Editing a minibinder against a YqaJ domain protein

The binder covered a largely helical surface of a YqaJ viral recombinase domain-containing protein from Actinomycetes. There, two stretches far apart in sequence formed a nonpolar patch, bordered by charged side chains and the C-terminal tail. All structures and effects described here came from computation and carry no experimental confirmation.

Target sequence: MHNPQLDLFSDVETVAETAEAAHIARIIARSSDRVTWLKMRATGVTATDAARLTSPKAMQSLAWEKRTGGSGFSGNRYTDHGREREPFIASWVAQRFGVTSSDALFHAEQERRHLATPDGVNDEGTILCEIKTTSKPFRRPPANYMRQIWWQQYVLGAERTLFVWEQHRDFVPLGEPQYVWIDRNDAEIDVLVKRANLLLEAMSQPSTGY

Starting binder sequence: MAEPPTDEEWIEQMAILLKLLRHGVAGKVLGVPSGRPATVDDVFAALVKGEDDPEYFAQLLRAAREENAEVEAAQ

Here is the predicted structure of the unmutated complex.
Amino acid sequence: MHNPQLDLFSDVETVAETAEAAHIARIIARSSDRVTWLKMRATGVTATDAARLTSPKAMQSLAWEKRTGGSGFSGNRYTDHGREREPFIASWVAQRFGVTSSDALFHAEQERRHLATPDGVNDEGTILCEIKTTSKPFRRPPANYMRQIWWQQYVLGAERTLFVWEQHRDFVPLGEPQYVWIDRNDAEIDVLVKRANLLLEAMSQPSTGY
Amino acid sequence: MAEPPTDEEWIEQMAILLKLLRHGVAGKVLGVPSGRPATVDDVFAALVKGEDDPEYFAQLLRAAREENAEVEAAQ
């Protein structure tokens, strides 16, 4: 619980530090709190959710999944490889760019049900990172990844995202991670937020079988 | 095949139909059988039907706008 009277007692130094930590106040859960993590994602809109809302049919499918607790994903060799490599890539990113790995679920300032889980965030909350491993060459994120990136920037209040990938062949890294910077795009964010709010309204309405 | 709606059109169309539920007039407009309330699934069914029947959907949106406007004018 934030106490504005304590902020008023702060010296100039502590007031500046408090202002720079605004995104920290929007953490709902960490990945170690599985119960809260899953509960909040089931009732809210994540980056993956927002990115897939490209048609009425996609929205219907996602609304159904949210109401019924849709199926989980158990993993495969590609997701196992990614999980094994992510700590090394995250360390490389942190050392070079000062963007450190994050295990936090954040909510947007204007809507607590708008959720994001960036792979990394800098101390100020202005720069994010997303880490991928891939067997194929990348040059730019595909459209679905772009929408996820823009959604996360919206939720976090961030200006830029380092999209980082490590290419492998037969699950052996081919070299140092590659990257591109993705700037914030408020026009695309406006569309994503409108779609997310329609989903939330649809989820709040009566449905057959309930 | 009719051209799919733009992102802005799709968002507006969905908002209009969801508003019918909020206003309590969705059963009349969507043609829900008497004896049960309209649900969000009726809205999705209309959207899906409208993908294959643009004439139906255009008439539906016109009726929805009229009913929503009538309710809003009475508020």
């Amino acid at each position: 619980m934030h106490n504005p009277q304590l902020d008023l007692f702060s010296d100039v130094e502590t007031v500046a530090e408090t202002a720079e930590a605004a995104h920290i106040a929007r953490i709902i859960a960490r990945s170690s709190d599985r119960v809260t993590w899953l509960k909040m994602r089931a009732t809210g809109v994540t980056a993956t959710d927002a990115a897939r809302l490209t048609s009425p049919k996609a929205m219907q499918s996602l609304a159904w999944e949210k109401r019924t607790g849709g199926s989980g994903f158990s993993g495969n060799r590609y997701t196992d490889h990614g999980r094994e490599r992510e700590p090394f890539i995250a360390s490389w990113v942190a050392q070079r760019f000062g963007v450190t790995s994050s295990d936090a679920l954040f909510h947007a300032e204007q809507e607590r049900r708008h959720l994001a889980t960036p792979d990394g965030v800098n101390d100020e909350g202005t720069i994010l990172c997303e880490i991928k491993t891939t067997s194929k060459p990348f040059r730019r994120p595909p459209a679905n990844y772009m929408r996820q990136i823009w959604w996360q920037q919206y939720v976090l209040g961030a200006e830029r995202t380092l999209f980082v990938w490590e290419q492998h062949r037969d699950f052996v890294p081919l070299g140092e991670p590659q990257y591109v910077w993705i700037d914030r795009n408020d026009a695309e964010i406006d569309v994503l937020v409108k779609r997310a709010n329609l989903l939330l309204e649809a989820m709040s309405q009566p449905s057959t079988g309930y | 095949m009719a051209e799919p709606p733009t992102d802005e059109e799709w968002i507006e169309q969905m908002a209009i139909l969801l508003k019918l539920l909020r206003h309590g007039v969705a059963g009349k407009v969507l043609g829900v059988p008497s004896g049960r309330p309209a649900t969000v699934d009726d809205v999705f069914a209309a959207l899906v039907k409208g993908e294959d029947d643009p004439e139906y959907f255009a008439q539906l949106l016109r009726a929805a706008r009229e009913e929503n406007a009538e309710v809003e004018a009475a508020q």

The 75-residue minibinder mainly used helices 1 and 3. From helix 1, W10, I11, M14 and L18 lay across the target's P56, M59, L198 and A202, while D7 and R22 formed salt bridges with the target's R195 and E201, respectively. From helix 3, F44 and L47 covered the target helix beginning at P56, and V40 and D41 held the tail. Each trial was compared with the best design so far, called the parent. Edited residues always belong to the binder.

Trial 1 combined W10H, D41H and E51M. W10 had rested against the target's S55, P56, M59 and R195, D41 had paired with target R67 and hydrogen-bonded to T208, and E51 had grazed target P56. Predicted binding strength was far lower than for the parent. The variant could not be placed reliably. Shrinking a broad aromatic ring and removing a paired charge were both plausible causes.

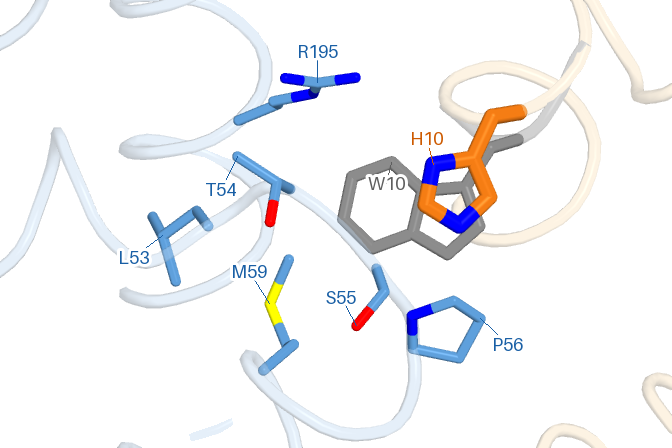
W10H near target S55, P56, M59 and R195, with the old side chain gray, the new one orange and target residues blue. Each close-up shows one of several predicted models, with close polar atoms joined by dashes; the text counts only contacts that most of the models share.

Trial 2 made A15S in helix 1, where alanine had lightly brushed target L198. The model suggested that the edit had little effect on recognition of the target. Serine kept the same faint contact, so this spot apparently accepted a small side chain with or without a hydroxyl. The parent was retained.

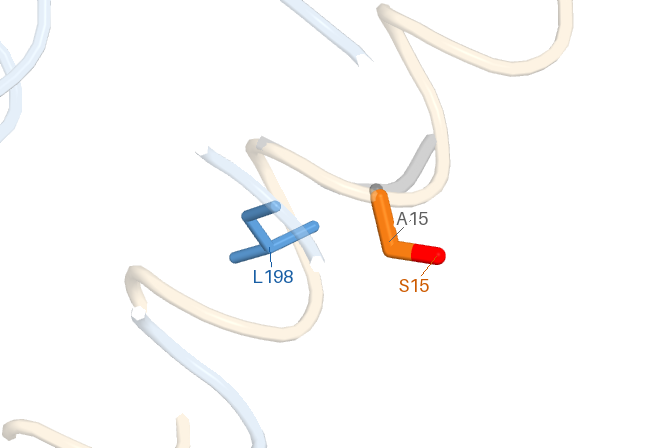
A15S beside target L198.

Trial 3 brought together A2P, Q13E and E70A, at positions with no consistent target contact. The prediction marked this as probably a neutral change. The new residues also stayed off the target, which likely explained why altered charge and backbone flexibility mattered so little. None was kept.

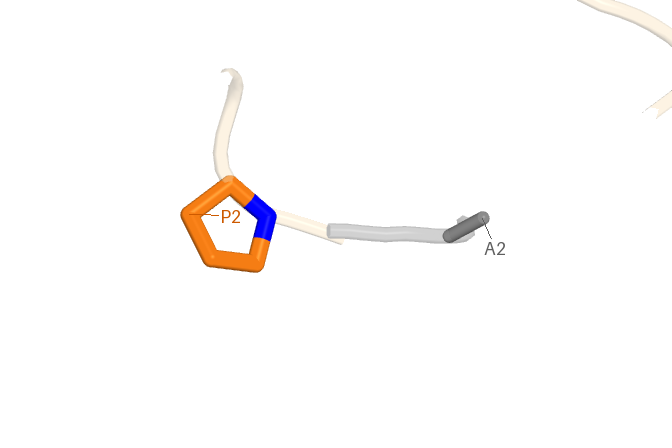
A2P, with the parent laid onto the new pose and no target residue close enough to draw.

Trial 4 introduced L18M, L21Q and F44D. On the target, L18 had touched E201 and A202, L21 had touched Q205, and F44 had covered M59, Q60 and A63. Relative to the parent, the set was predicted to be highly detrimental to binding. No dependable binding mode emerged. Placing aspartate where a phenyl ring had been was a likely cost, since burying a charge strips away its water, but the other edits could have contributed.

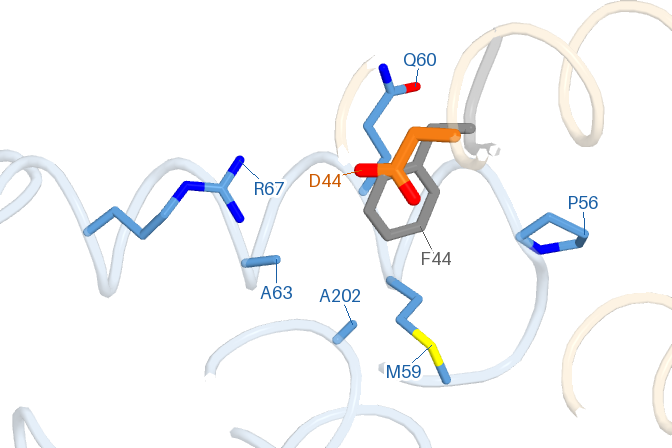
F44D near target M59, Q60 and A63, with the variant laid onto the parent's pose.

Trial 5 tested I11F, M14Q and F44I. I11 had lain against target K194, R195 and L198, M14 against target M59 and L198, and F44 against target M59, Q60 and A63. Computed affinity worsened sharply. The binder's position became uncertain. Added bulk at 11, polarity at 14 and a shorter reach at 44 could each have disturbed the nonpolar packing.

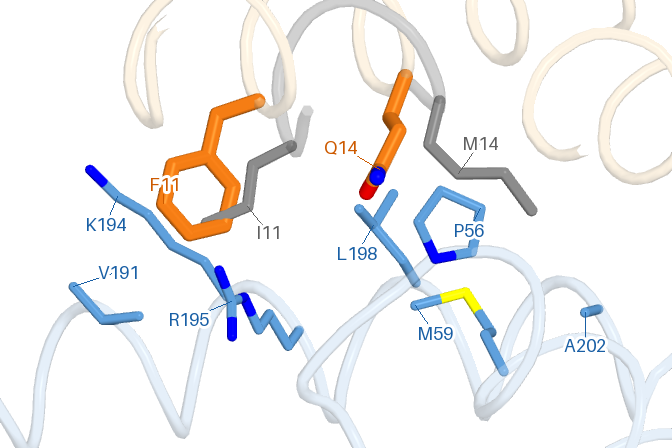
I11F and M14Q near target M59, K194, R195 and L198.

Trial 6 made L47F in helix 3, where leucine had rested on target P56. With this edit, modelled binding got much better. Phenylalanine still met P56, binder M14 now reached it too, and the backbone of binder L18 gained a hydrogen bond to target Q205. Aromatic rings often sit well against proline, but the distant gains suggested a small resettling of the interface, which need not depend on a ring. This variant became the parent.

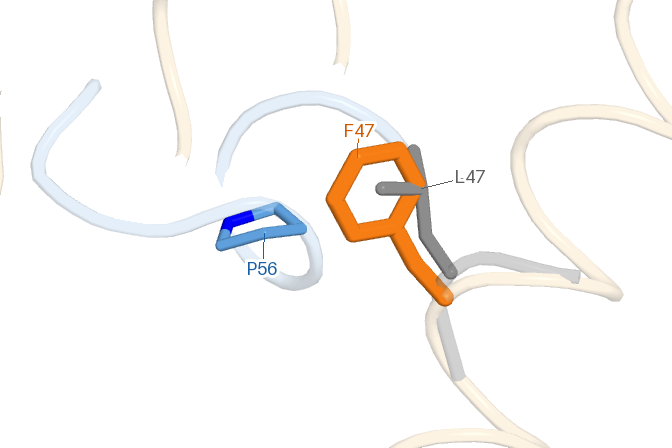
L47F beside target P56.

Trial 7 made E66A in helix 4, where glutamate had no regular partner on the target. Predicted binding strength seemed level with the parent's. Alanine found no partner either. Binder V40 and F44 gained contacts with target Q205 and A202, while binder W10 and T39 lost contacts with target T54 and S207, apparently to little net effect. The edit was not kept.

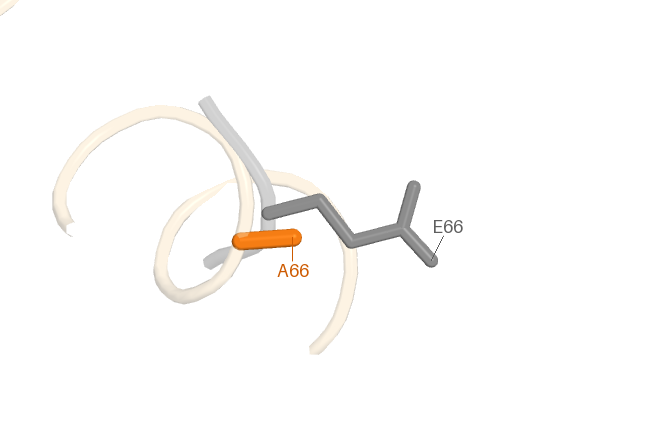
E66A, with no target residue near enough to show.

Trial 8 joined E8D and K28P with E66A. None of the original residues had engaged the target steadily. The model suggested that recognition was essentially unaffected, and the parent stayed. The replacements formed no lasting contacts. Proline can disrupt a helix, but it may have been tolerated here because helix 2 lay outside the binding face.

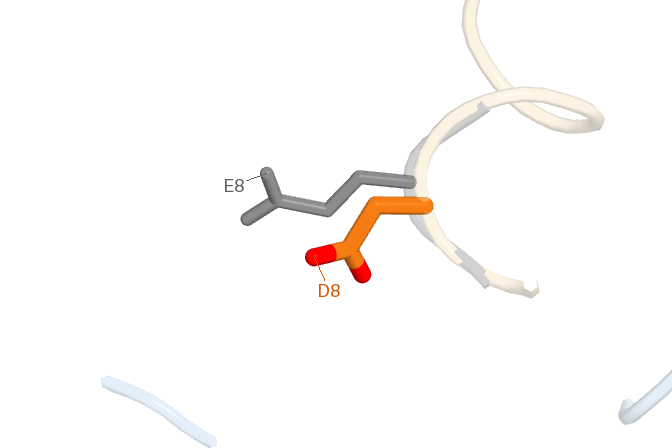
E8D, with no target residue within drawing distance.

Trial 9 made L18A. The leucine had leaned on target E201 and A202, with its backbone hydrogen-bonded to Q205. The edit was predicted to be severely detrimental relative to the parent. The variant had no trustworthy placement. Because it came alone, this edit pointed directly to the leucine side chain: a methyl group was probably too short to fill the space against the target helix.

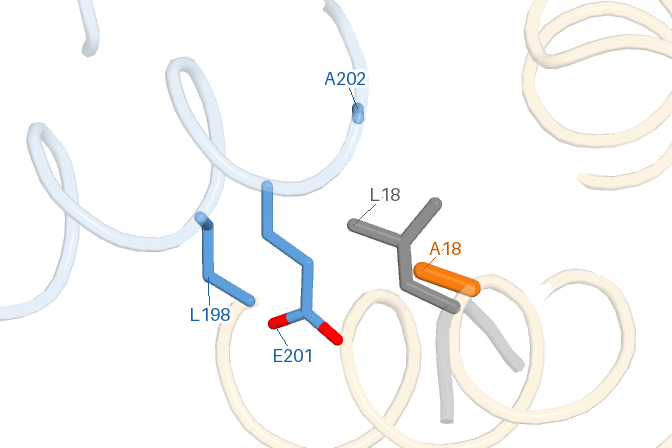
L18A near target L198, E201 and A202.

Trial 10 made D41I, replacing the aspartate that formed a salt bridge with target R67. Expected affinity worsened. Isoleucine only grazed target T208, and neighbouring binder V40 lost its backbone hydrogen bond with target P206 and its contact with S207. New contacts from binder R22 to target S204 and binder F44 to target A202 evidently did not compensate. Aspartate probably both matched the arginine's charge and helped seat the tail.

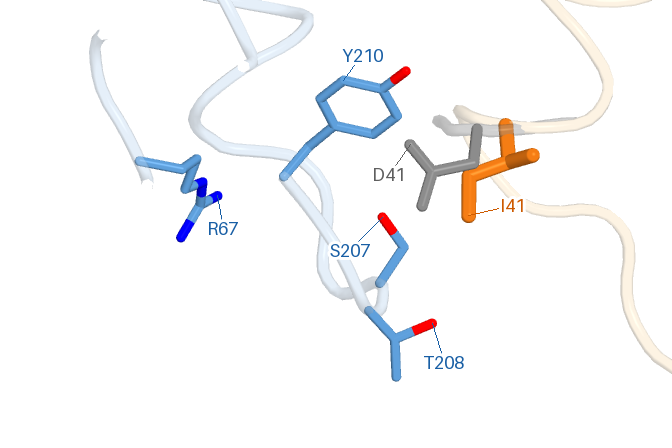
D41I among target R67, S207, T208 and Y210.

Trial 11 combined A15L, G35P and F44V. A15 had skimmed target L198, G35 had sat in a loop without steady target contact, and F44 had covered target M59, Q60 and A63. For this combination, modelled binding got much worse. The complex was too uncertain to read contacts from. Valine may have left a gap where the ring had been, though crowding at 15 or a stiffened loop was also possible.

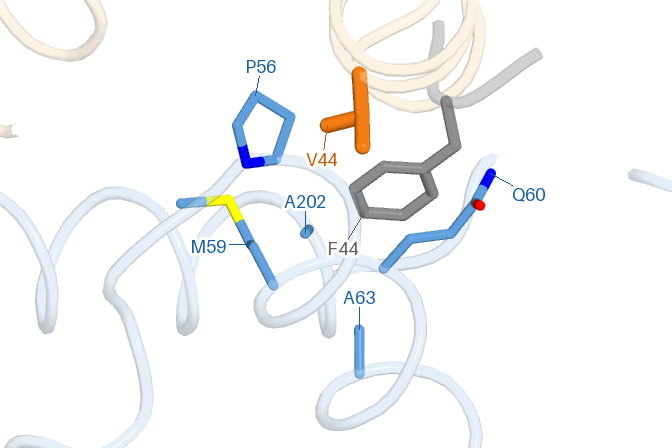
F44V near target M59, Q60, A63 and A202.

Trial 12 tested E8D alone, at a helix 1 position without a persistent target contact. Computed binding strength seemed about equal to the parent's. Aspartate just reached target V191, while binder L18 lost its hydrogen bond to target Q205 and binder F44 its contact with target A63. Shortening a peripheral side chain while keeping its charge apparently mattered little, and the parent was unchanged.

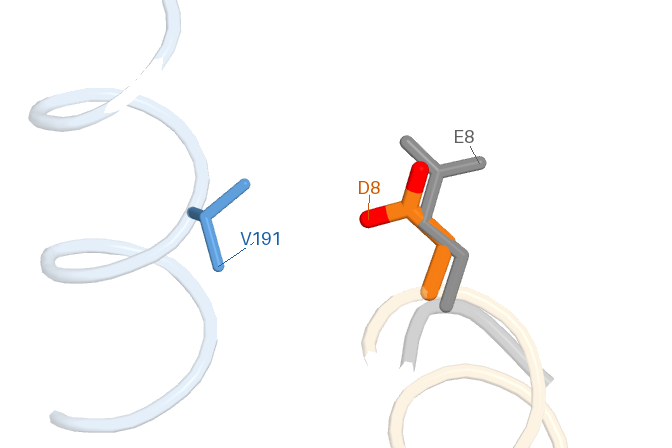
E8D beside target V191.

Trial 13 combined E8D, F47L and E67A. F47 had rested on target P56, whereas E8 and the helix 4 residue E67 had no steady contacts. The model suggested that these edits enhanced recognition of the target. The restored leucine still met P56, and D8 and A67 stayed off the interface. Binder F44 gained target A202, binder V48 gained target P56 and K57, and binder M14 lost its contact with P56.

Helix 3 may have settled more closely, but the contacts did not explain how undoing an earlier gain could be part of another. E8D had been neutral alone and E67A was not isolated, so no single edit could take the credit. All three passed into the new parent.

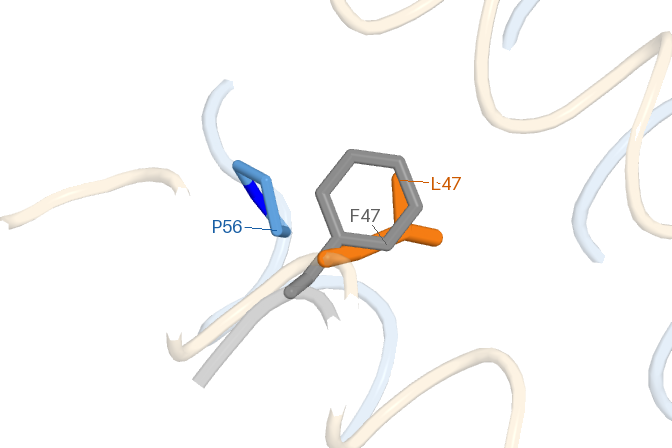
F47L beside target P56.

Trial 14 introduced L21P, F44A and A45R. On the target, L21 had touched Q205, F44 had spanned M59, Q60, A63 and A202, and A45 had brushed Q60. The prediction marked the variant as probably a far worse binder. It took up no clear position. Proline could have distorted helix 1, alanine could have left a cavity at 44, and arginine could have crowded the interface.

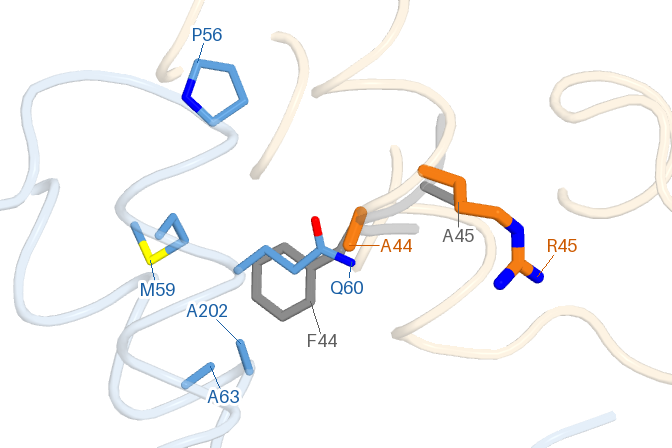
F44A and A45R near target M59, Q60, A63 and A202.

Trial 15 tested L18A, D41L and V48A. L18 had contacted target E201, A202 and Q205, and V48 had contacted target P56 and K57. D41 had paired with target R67, hydrogen-bonded to T208 and lain against Y210. Relative to the parent, the edits were expected to be strongly detrimental. No reliable complex was obtained. The earlier single edits at 18 and 41 made lost packing and lost charge pairing likely causes, leaving the role of V48A unknown.

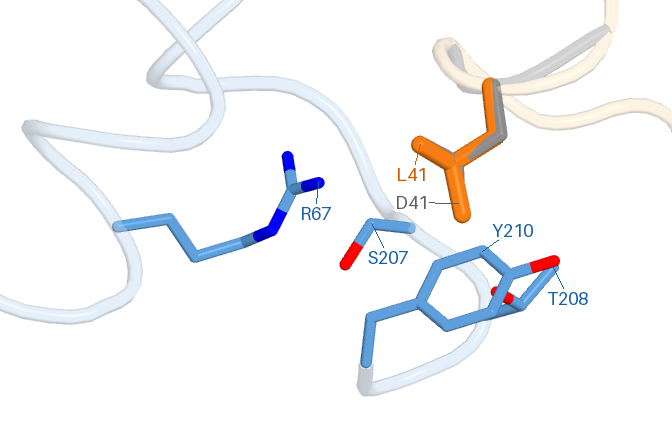
D41L near target R67, T208 and Y210, with the variant laid onto the parent's pose.

Trial 16 made L18E, D41E and V48R, changing the same residues that faced target E201 and A202, R67 and the tail, and P56 and K57, respectively. Predicted affinity fell steeply. New contacts could not be assigned with confidence. Repulsion was plausible, since the edits would put glutamate near target E201 and arginine near target K57. D41E kept its charge, but its extra length may have misaligned the hydrogen bonds.

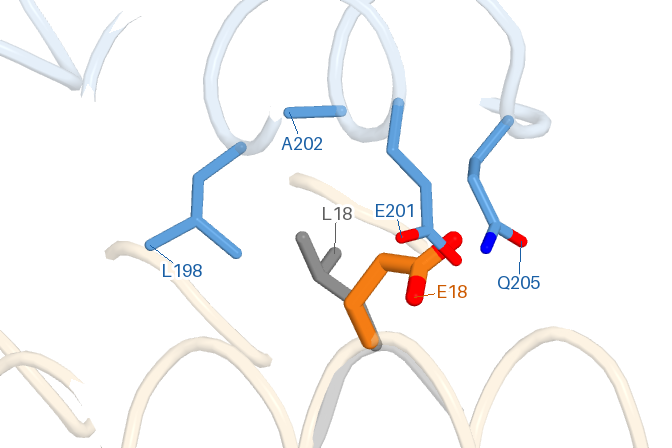
L18E near target L198, E201, A202 and Q205, with the variant laid onto the parent's pose.

Trial 17 combined A15Y, F44K and E51Q. A15 had grazed target L198, F44 had covered target M59, Q60, A63 and A202, and E51 had rested on target P56. Here, modelled binding got far worse. The binder's placement was again unresolved. Lysine would bring a charge into a mostly nonpolar site, and tyrosine might not have fitted at 15, but their effects could not be separated.

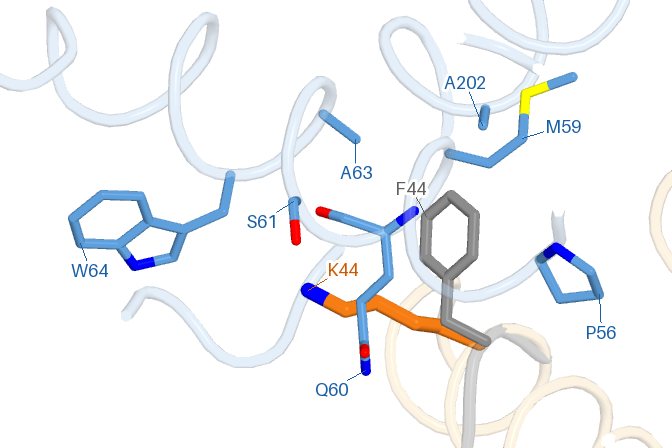
F44K near target M59, Q60, A63, W64 and A202.

Trial 18 made L47I, exchanging the leucine on target P56 for its isomer. Predicted binding strength seemed lower than for the parent. Isoleucine still touched P56, so the contacts alone did not explain the drop. Unlike leucine and phenylalanine, it branches next to the backbone, which may have suited this helical position less well. The edit was not kept.

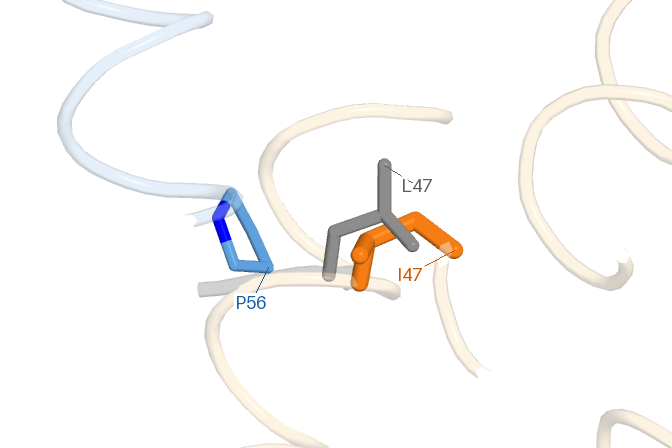
L47I beside target P56.

The best design overall came from trial 13: MAEPPTDDEWIEQMAILLKLLRHGVAGKVLGVPSGRPATVDDVFAALVKGEDDPEYFAQLLRAAREANAEVEAAQ

It was predicted to bind far better than the starting design, with a confidently modelled interface. Because position 47 had returned to leucine, it differed from the start only by E8D and E67A. Neither residue touched the target steadily, so any benefit was presumably indirect, and its cause remained unclear.

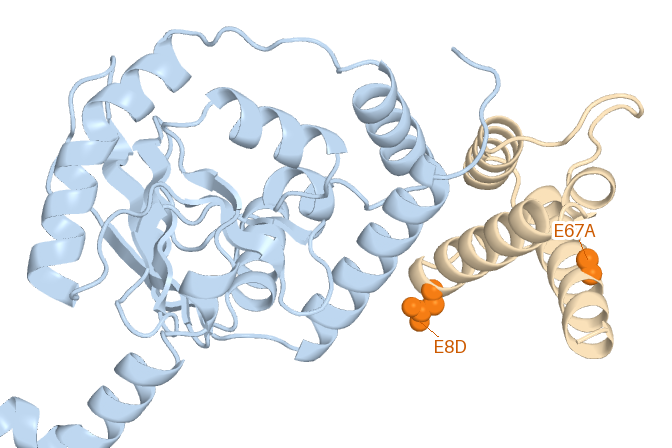
The whole final complex, with the target pale blue, the binder pale orange and the side chains changed by E8D and E67A as orange spheres.

Taken together, the predictions favored a nonpolar binder face over the target's P56, M59, A63, L198 and A202, with matched charges around it. The clearest evidence supported leucine's bulk at binder position 18, aspartate at 41 facing target R67 and T208, and leucine or phenylalanine rather than isoleucine at 47. Every variant that replaced F44 fared far worse, supporting a large aromatic there, although each carried other edits. The same caution applied to W10, I11, M14, L21 and V48. The best design also retained the salt bridges from binder D7 and R22 and the backbone hydrogen bond from V40, positions that were never edited. Position 15 accepted alanine or serine, and positions off the interface were generally tolerant. The predictions favored avoiding smaller or charged residues in the nonpolar centre and preserving the polar contacts with the target's tail.